Q: What chemical problem does this site on the bacterial NifU N-terminal domain protein, from the NIF system of FeS cluster assembly, pose?

A: It mixes greasy leucine and isoleucine side chains with acidic and basic ones, mostly on helices. A binder has to cover the former without stranding the charges of the latter.

Q: The target sequence is: MDRQLQIQILLDHYERPRHRGALEEADVRMPGGNPGCGDVVTIHLKGAEDHSHIEDVTYEGEGCTISMAAASMILEEVHEKNLTMDEVLRMDYNEMIDKLGRQIVASRPKCATLGLGTLKAAIRKYQKDRRLDAAGVERPDSGDGLVFGEGAEEAARRDRE

The starting minibinder, of 82 residues, is: GLREFLRAFDRFIDRWERIDDEDEAIRLFRDFIRENPSEESRLLRGLLSLEDPFTKEDLEFGFRFFRRRFRERLRREDDDDD

Predicted starting complex, target first:
Amino acid sequence: MDRQLQIQILLDHYERPRHRGALEEADVRMPGGNPGCGDVVTIHLKGAEDHSHIEDVTYEGEGCTISMAAASMILEEVHEKNLTMDEVLRMDYNEMIDKLGRQIVASRPKCATLGLGTLKAAIRKYQKDRRLDAAGVERPDSGDGLVFGEGAEEAARRDRE
Amino acid sequence: GLREFLRAFDRFIDRWERIDDEDEAIRLFRDFIRENPSEESRLLRGLLSLEDPFTKEDLEFGFRFFRRRFRERLRREDDDDD
Repeated sequence: MDRQLQIQILLDHYERPRHRGALEEADVRMPGGNPGCGDVVTIHLKGAEDHSHIEDVTYEGEGCTISMAAASMILEEVHEKNLTMDEVLRMDYNEMIDKLGRQIVASRPKCATLGLGTLKAAIRKYQKDRRLDAAGVERPDSGDGLVFGEGAEEAARRDRE
Repeated sequence: GLREFLRAFDRFIDRWERIDDEDEAIRLFRDFIRENPSEESRLLRGLLSLEDPFTKEDLEFGFRFFRRRFRERLRREDDDDD
């Protein structure tokens, strides 16, 4: 993909974000962040009645252009393709970086992967909560921890292989 | 207003393109943002985070992209006022 086209797509998602905002009826609100760069994103996730599809998902946050555009692009793909939670969990961070434009984002993998990493964390919490509910076990208090570094480590591992 | 911002932005782009020194060019861009506070300037600030190293051609493309988008916003405002 042409470098200028990749920049145009990132700027479009940054200027006109898709699915940005709070979600009042969310089942999970998952904060994510990158230590050292100050980017934060919160994923609001509502599961469908089958607990497998996503009824709605939005994001809020502050961060660099790459982190905000990447969140917008991932959520757009989830909505447009009606991806299931398991399909999102199988999304490859390196494929996402290639879609964003590796030559543009490669020096900032933490920014590029924050949105998807936080979304995966939200889905894992959603699925855990549903398993606990089905078992009649009271949910533990969720921590206030931020999601860190998952996508960057995955991307580095893939490059060695 | 947005019309005034766009006139300042057009003048900024013309001046910025003539600067060869990257540090001076970045300072001029940061000065423009600070002197012209707006939603549009907040969006422009995002260009500073795209890539390391960021080429002058990338910045020129980004400025032209946002100039087009801001002109679209002005047109919608004028239509809404009519």

How are substitutions judged?

A: Each round is compared with the parent sequence, the best design so far. All structures and binding changes come from a prediction model, not from laboratory measurement.

Q: What does R69N do?

A: The binder's Arg69, on helix 4, forms salt bridges with the target's Asp12 and Glu15 and lies against Arg16, a like charge. With asparagine, predicted binding is much weaker. The model cannot place the binder reliably, so new contacts are unknown, but a short, neutral amide probably cannot replace a cation that reaches both acids.

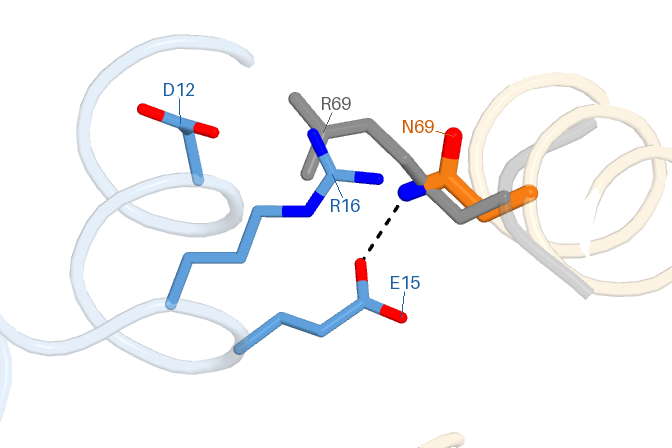
R69N is shown near Asp12, Glu15 and Arg16, with the old side chain gray, the new one orange and target residues blue. Dashes in these pictures mark polar contacts in a single prediction; the text follows the consensus of the predictions, so the two can differ.

Q: And S49Y?

A: Binder Ser49, on helix 3, hydrogen-bonds through its backbone to target Arg108. The substitution is disfavored by the calculation. Tyrosine rests against the target's Cys64 and Arg108, but the hydrogen bond disappears, perhaps because the bulky ring displaces the backbone.

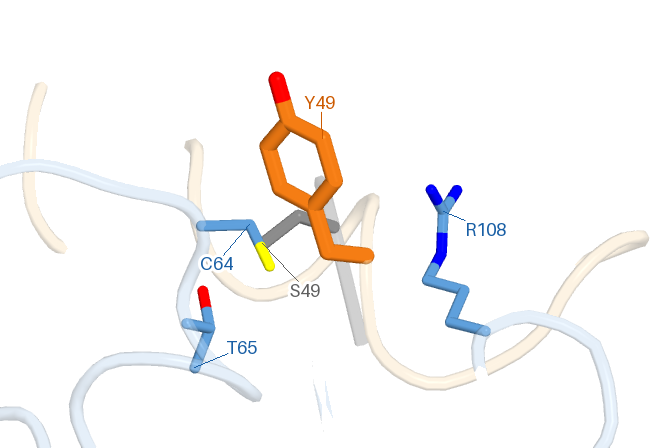
S49Y is shown with target Cys64, Thr65 and Arg108.

Q: What about L43F?

A: Leu43, on the binder's helix 3, sits against target Tyr14 and Glu15. The predicted effect is negative. Phenylalanine touches the same residues, so the contacts leave this unexplained.

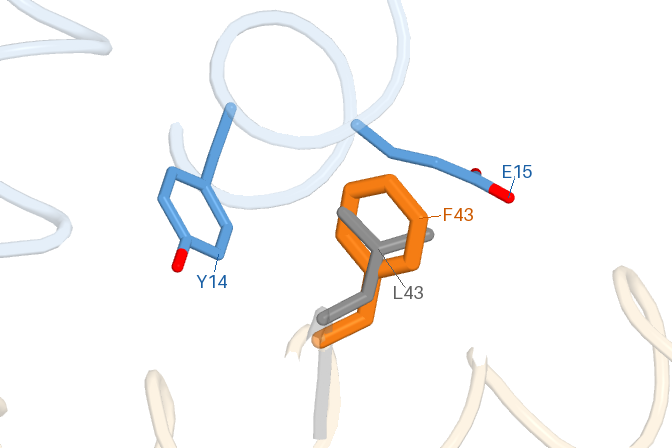
L43F appears beside target Tyr14 and Glu15.

Q: How do G46A and F66L fare together?

A: Binder Gly46, on helix 3, makes a backbone hydrogen bond to target Thr65, while Phe66, on helix 4, covers target Leu11 and Glu15. The modelled interface deteriorates sharply. Ala46 touches Tyr14 and Thr65 without that bond, and Leu66 reaches only Leu11. Binder Asp58 gains packing against target Arg3, but Ser49 loses its bond to Arg108. Crowding by the methyl group or lost aromatic coverage could be responsible; the round cannot separate them.

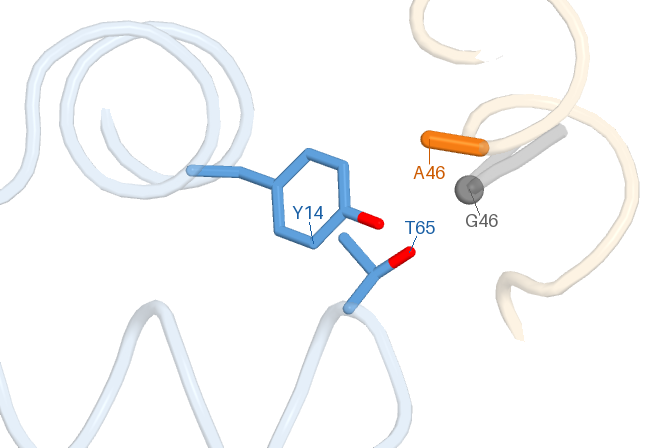
G46A is drawn with target Tyr14 and Thr65.

Q: And S49Y combined with E51T?

A: Besides Ser49's backbone bond, this involves the binder's loop residue Glu51, which touches target Ile104 and hydrogen-bonds to Ser107. The pair is inferior by the score. Tyr49 again meets Cys64 and Arg108, Thr51 only grazes Arg3, and binder Leu50 picks up target Leu10. Since S49Y alone is disfavored, threonine need not be the cause.

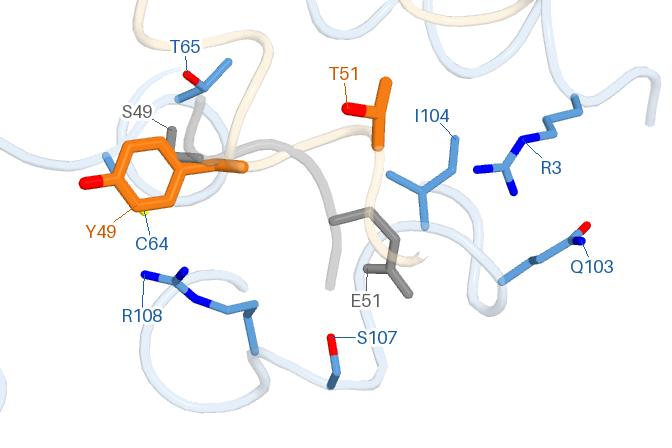
S49Y and E51T are shown with target residues including Cys64, Ile104, Ser107 and Arg108.

Q: What happens with R69L?

A: Binder Arg69 again gives up its salt bridges to Asp12 and Glu15, and the calculation strongly disfavors the change. No dependable binding arrangement emerges. Leucine can mimic part of arginine's hydrocarbon stem, which suggests that the charged tip is what matters.

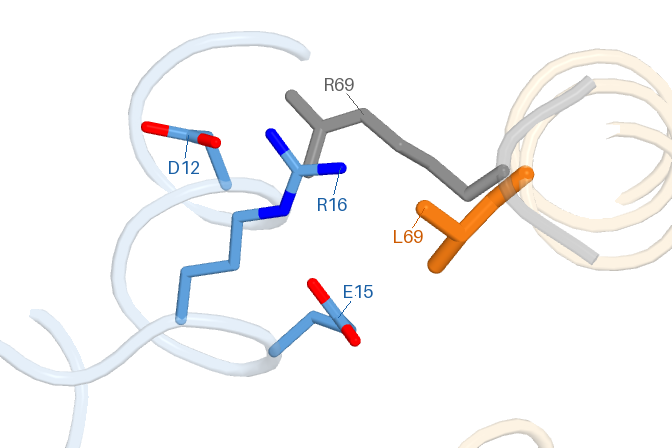
R69L is shown near target Asp12, Glu15 and Arg16.

Q: What about W16F with D80A?

A: Neither binder Trp16, on helix 1, nor Asp80, on helix 4, touches the target consistently. Predicted binding is stronger, and both substitutions enter the parent sequence. The new residues also lack steady target contacts, so the interface offers no direct explanation. An effect on the binder's own fold is possible, but neither substitution can be credited individually.

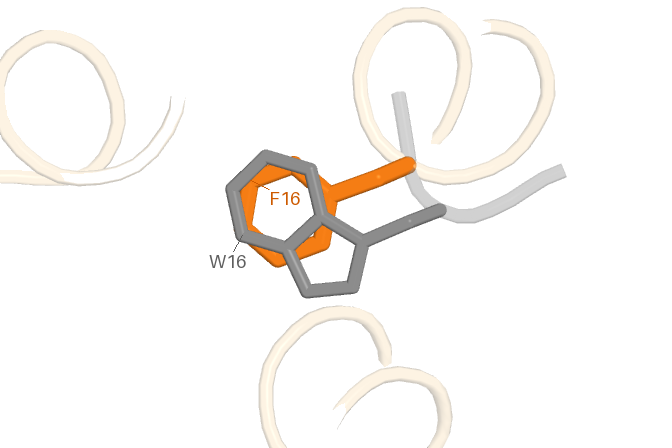
W16F is shown with no target residue close enough to draw.

Q: And F61Y with E72R?

A: Both lie on the binder's helix 4, where Phe61 lies across target Gln4, Ile7 and Gln8, and Glu72 forms a salt bridge with Arg16. The modelled interface deteriorates. Tyr61 keeps the packing and adds a hydrogen bond to Gln8, while Arg72 brings positive charge beside Arg16. Repulsion is a plausible cause, though neither substitution is isolated.

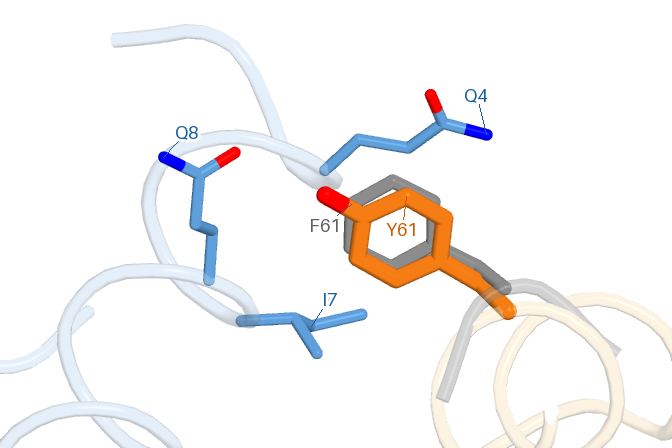
F61Y is drawn with target Gln4, Ile7 and Gln8.

Q: What does F61Q do?

A: It replaces the binder's ring over Gln4, Ile7 and Gln8, and the predicted effect is strongly negative. Glutamine touches Gln4 and hydrogen-bonds to its backbone, but leaves Ile7 and Gln8. One polar bond apparently cannot repay the lost nonpolar coverage.

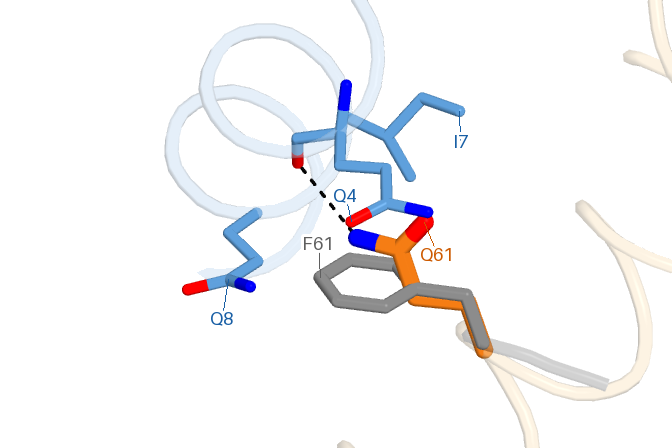
F61Q appears with target Gln4, Ile7 and Gln8.

Q: And F61E?

A: The same ring gives way to an acid, and predicted binding is weaker. Glutamate touches target Gln4 and hydrogen-bonds to Gln8, but also abandons Ile7, the likely shared cost. The contacts do not settle why the loss is smaller than with glutamine.

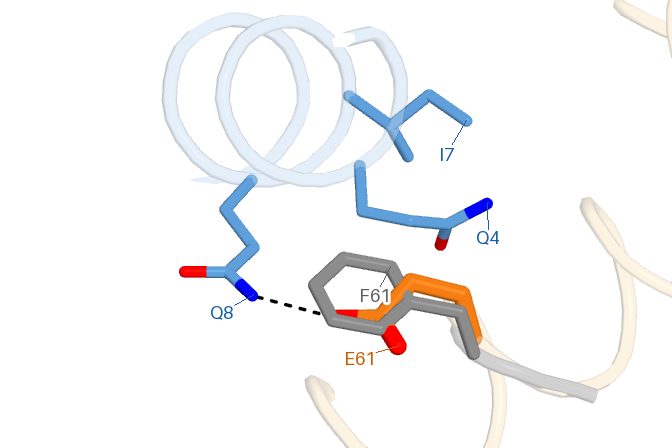
F61E is shown against target Gln4, Ile7 and Gln8.

Q: How does E51A fare?

A: In the current parent sequence, binder Glu51 has no persistent target contact. Predicted binding is essentially unchanged, and the substitution is not kept. Alanine merely brushes target Arg3, suggesting that this side chain contributes little.

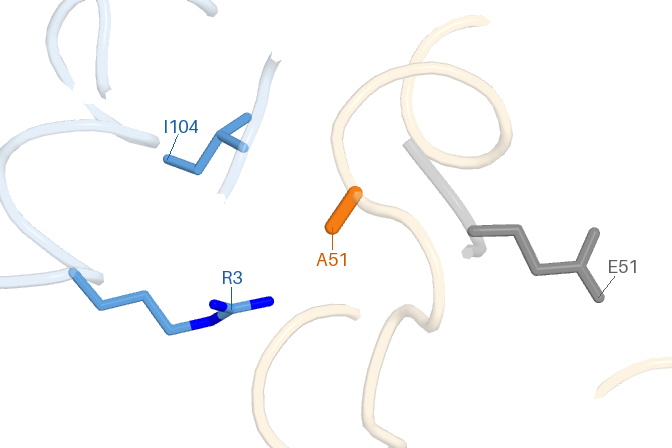
E51A is shown near target Arg3 and Ile104, with the old binder laid onto the new pose.

Q: What about R69L in this parent sequence?

A: Binder Arg69 still bridges Asp12 and Glu15, and the leucine variant is far inferior by the score. Once more the binder's placement is uncertain, consistent with those salt bridges anchoring both backgrounds.

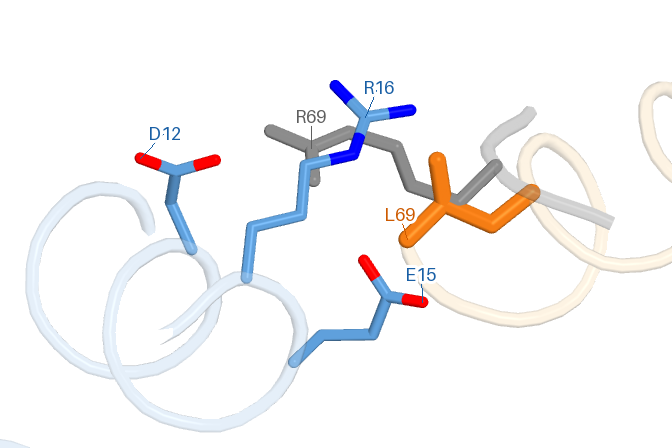
R69L is drawn beside target Asp12, Glu15 and Arg16.

Q: And L43D?

A: Binder Leu43 rests on Tyr14 and Glu15. With aspartate, predicted binding is much weaker. The packing vanishes and a negative charge sits near the target's Glu15, so repulsion probably compounds the loss.

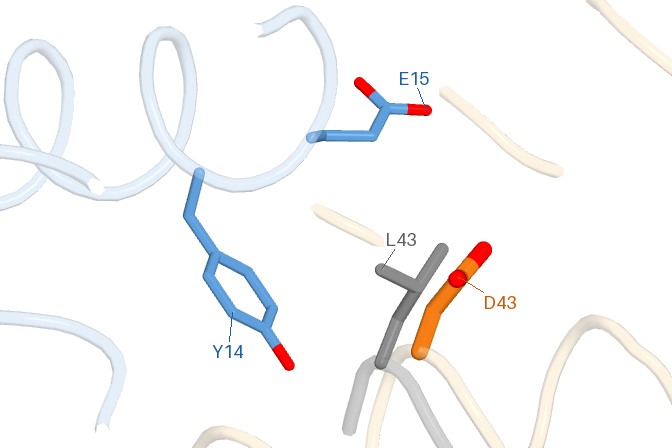
L43D is shown with target Tyr14 and Glu15.

Q: What do L43N and L50M do together?

A: Along with Leu43's packing, this alters binder Leu50, on helix 3, which now contacts target Leu10, Thr65 and Ile66. The calculation disfavors the pair. Asn43 hardly reaches Tyr14, Met50 loses Leu10, and binder Ser49 drops a hydrogen bond to Thr65. Thinner packing may explain it, with each substitution's share unknown.

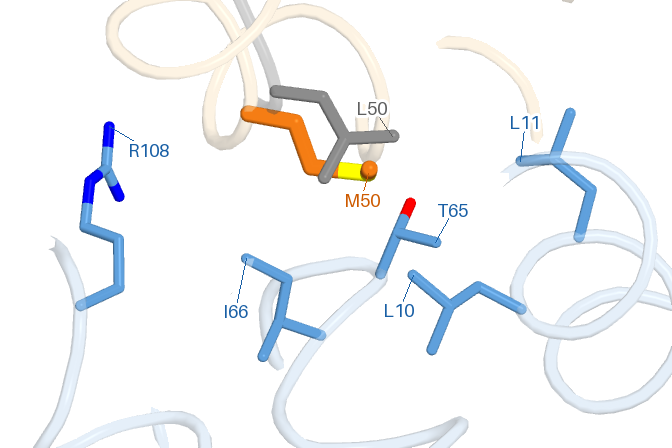
L50M appears with target residues including Leu10, Thr65 and Ile66.

Q: And P53V?

A: Pro53, in the binder's loop, hydrogen-bonds through its backbone to target Arg3. The modelled interface improves, and valine joins the parent sequence. It only skims Arg3, Ile104 and Ser107, so its own contacts hardly explain the gain. Removing proline's backbone constraint may let the loop settle differently.

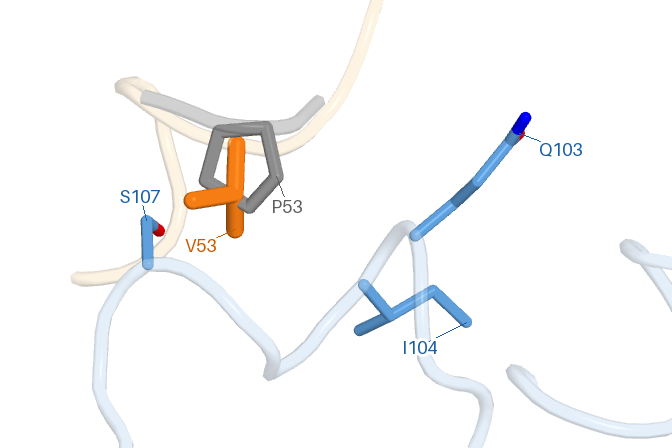
P53V is shown near target Gln103, Ile104 and Ser107.

Q: Which design is best overall?

A: The one carrying W16F, D80A and P53V, which is superior to the start by the score and has a confidently predicted interface. Its sequence is: GLREFLRAFDRFIDRFERIDDEDEAIRLFRDFIRENPSEESRLLRGLLSLEDVFTKEDLEFGFRFFRRRFRERLRREDDADD

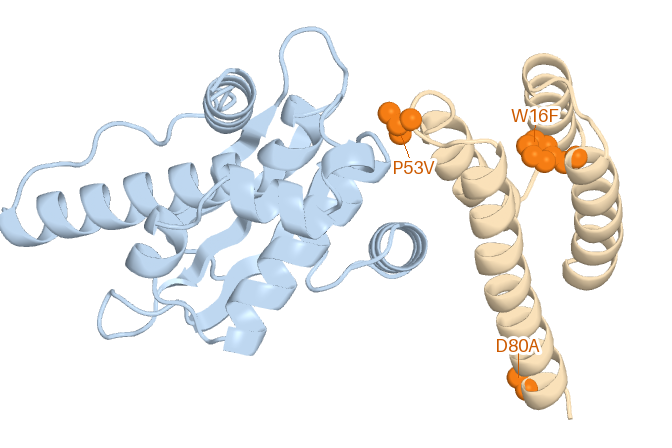
The final complex shows the target in pale blue, the binder in pale orange and side chains that differ from the start as orange spheres.

Q: What does this target want from a binder?

A: The predictions favor arginine at binder position 69 to pair with target Asp12 and Glu15, phenylalanine at 61 over Ile7, and leucine at 43 against Tyr14.

Other contacts in the final model are less directly tested. Binder Leu47, Phe65 and Phe66 cover target Leu11, Leu50 meets Ile66, and Phe54 meets Ile7 and Ile104. Small Gly46 and Ser49 hydrogen-bond to Thr65, and Ser49 also to Arg108. Binder Asp52, Asp58, Glu72 and Arg73 pair with target Arg108, Arg3, Arg16 and Glu15, respectively.

The calculations favor valine over proline at 53 and tolerate alanine at 51. They argue against removing the charge at 69, placing larger rings at 43 or 49, trading the ring at 61 for a flexible polar side chain, and bringing like charges beside the target's Glu15 or, less certainly, Arg16.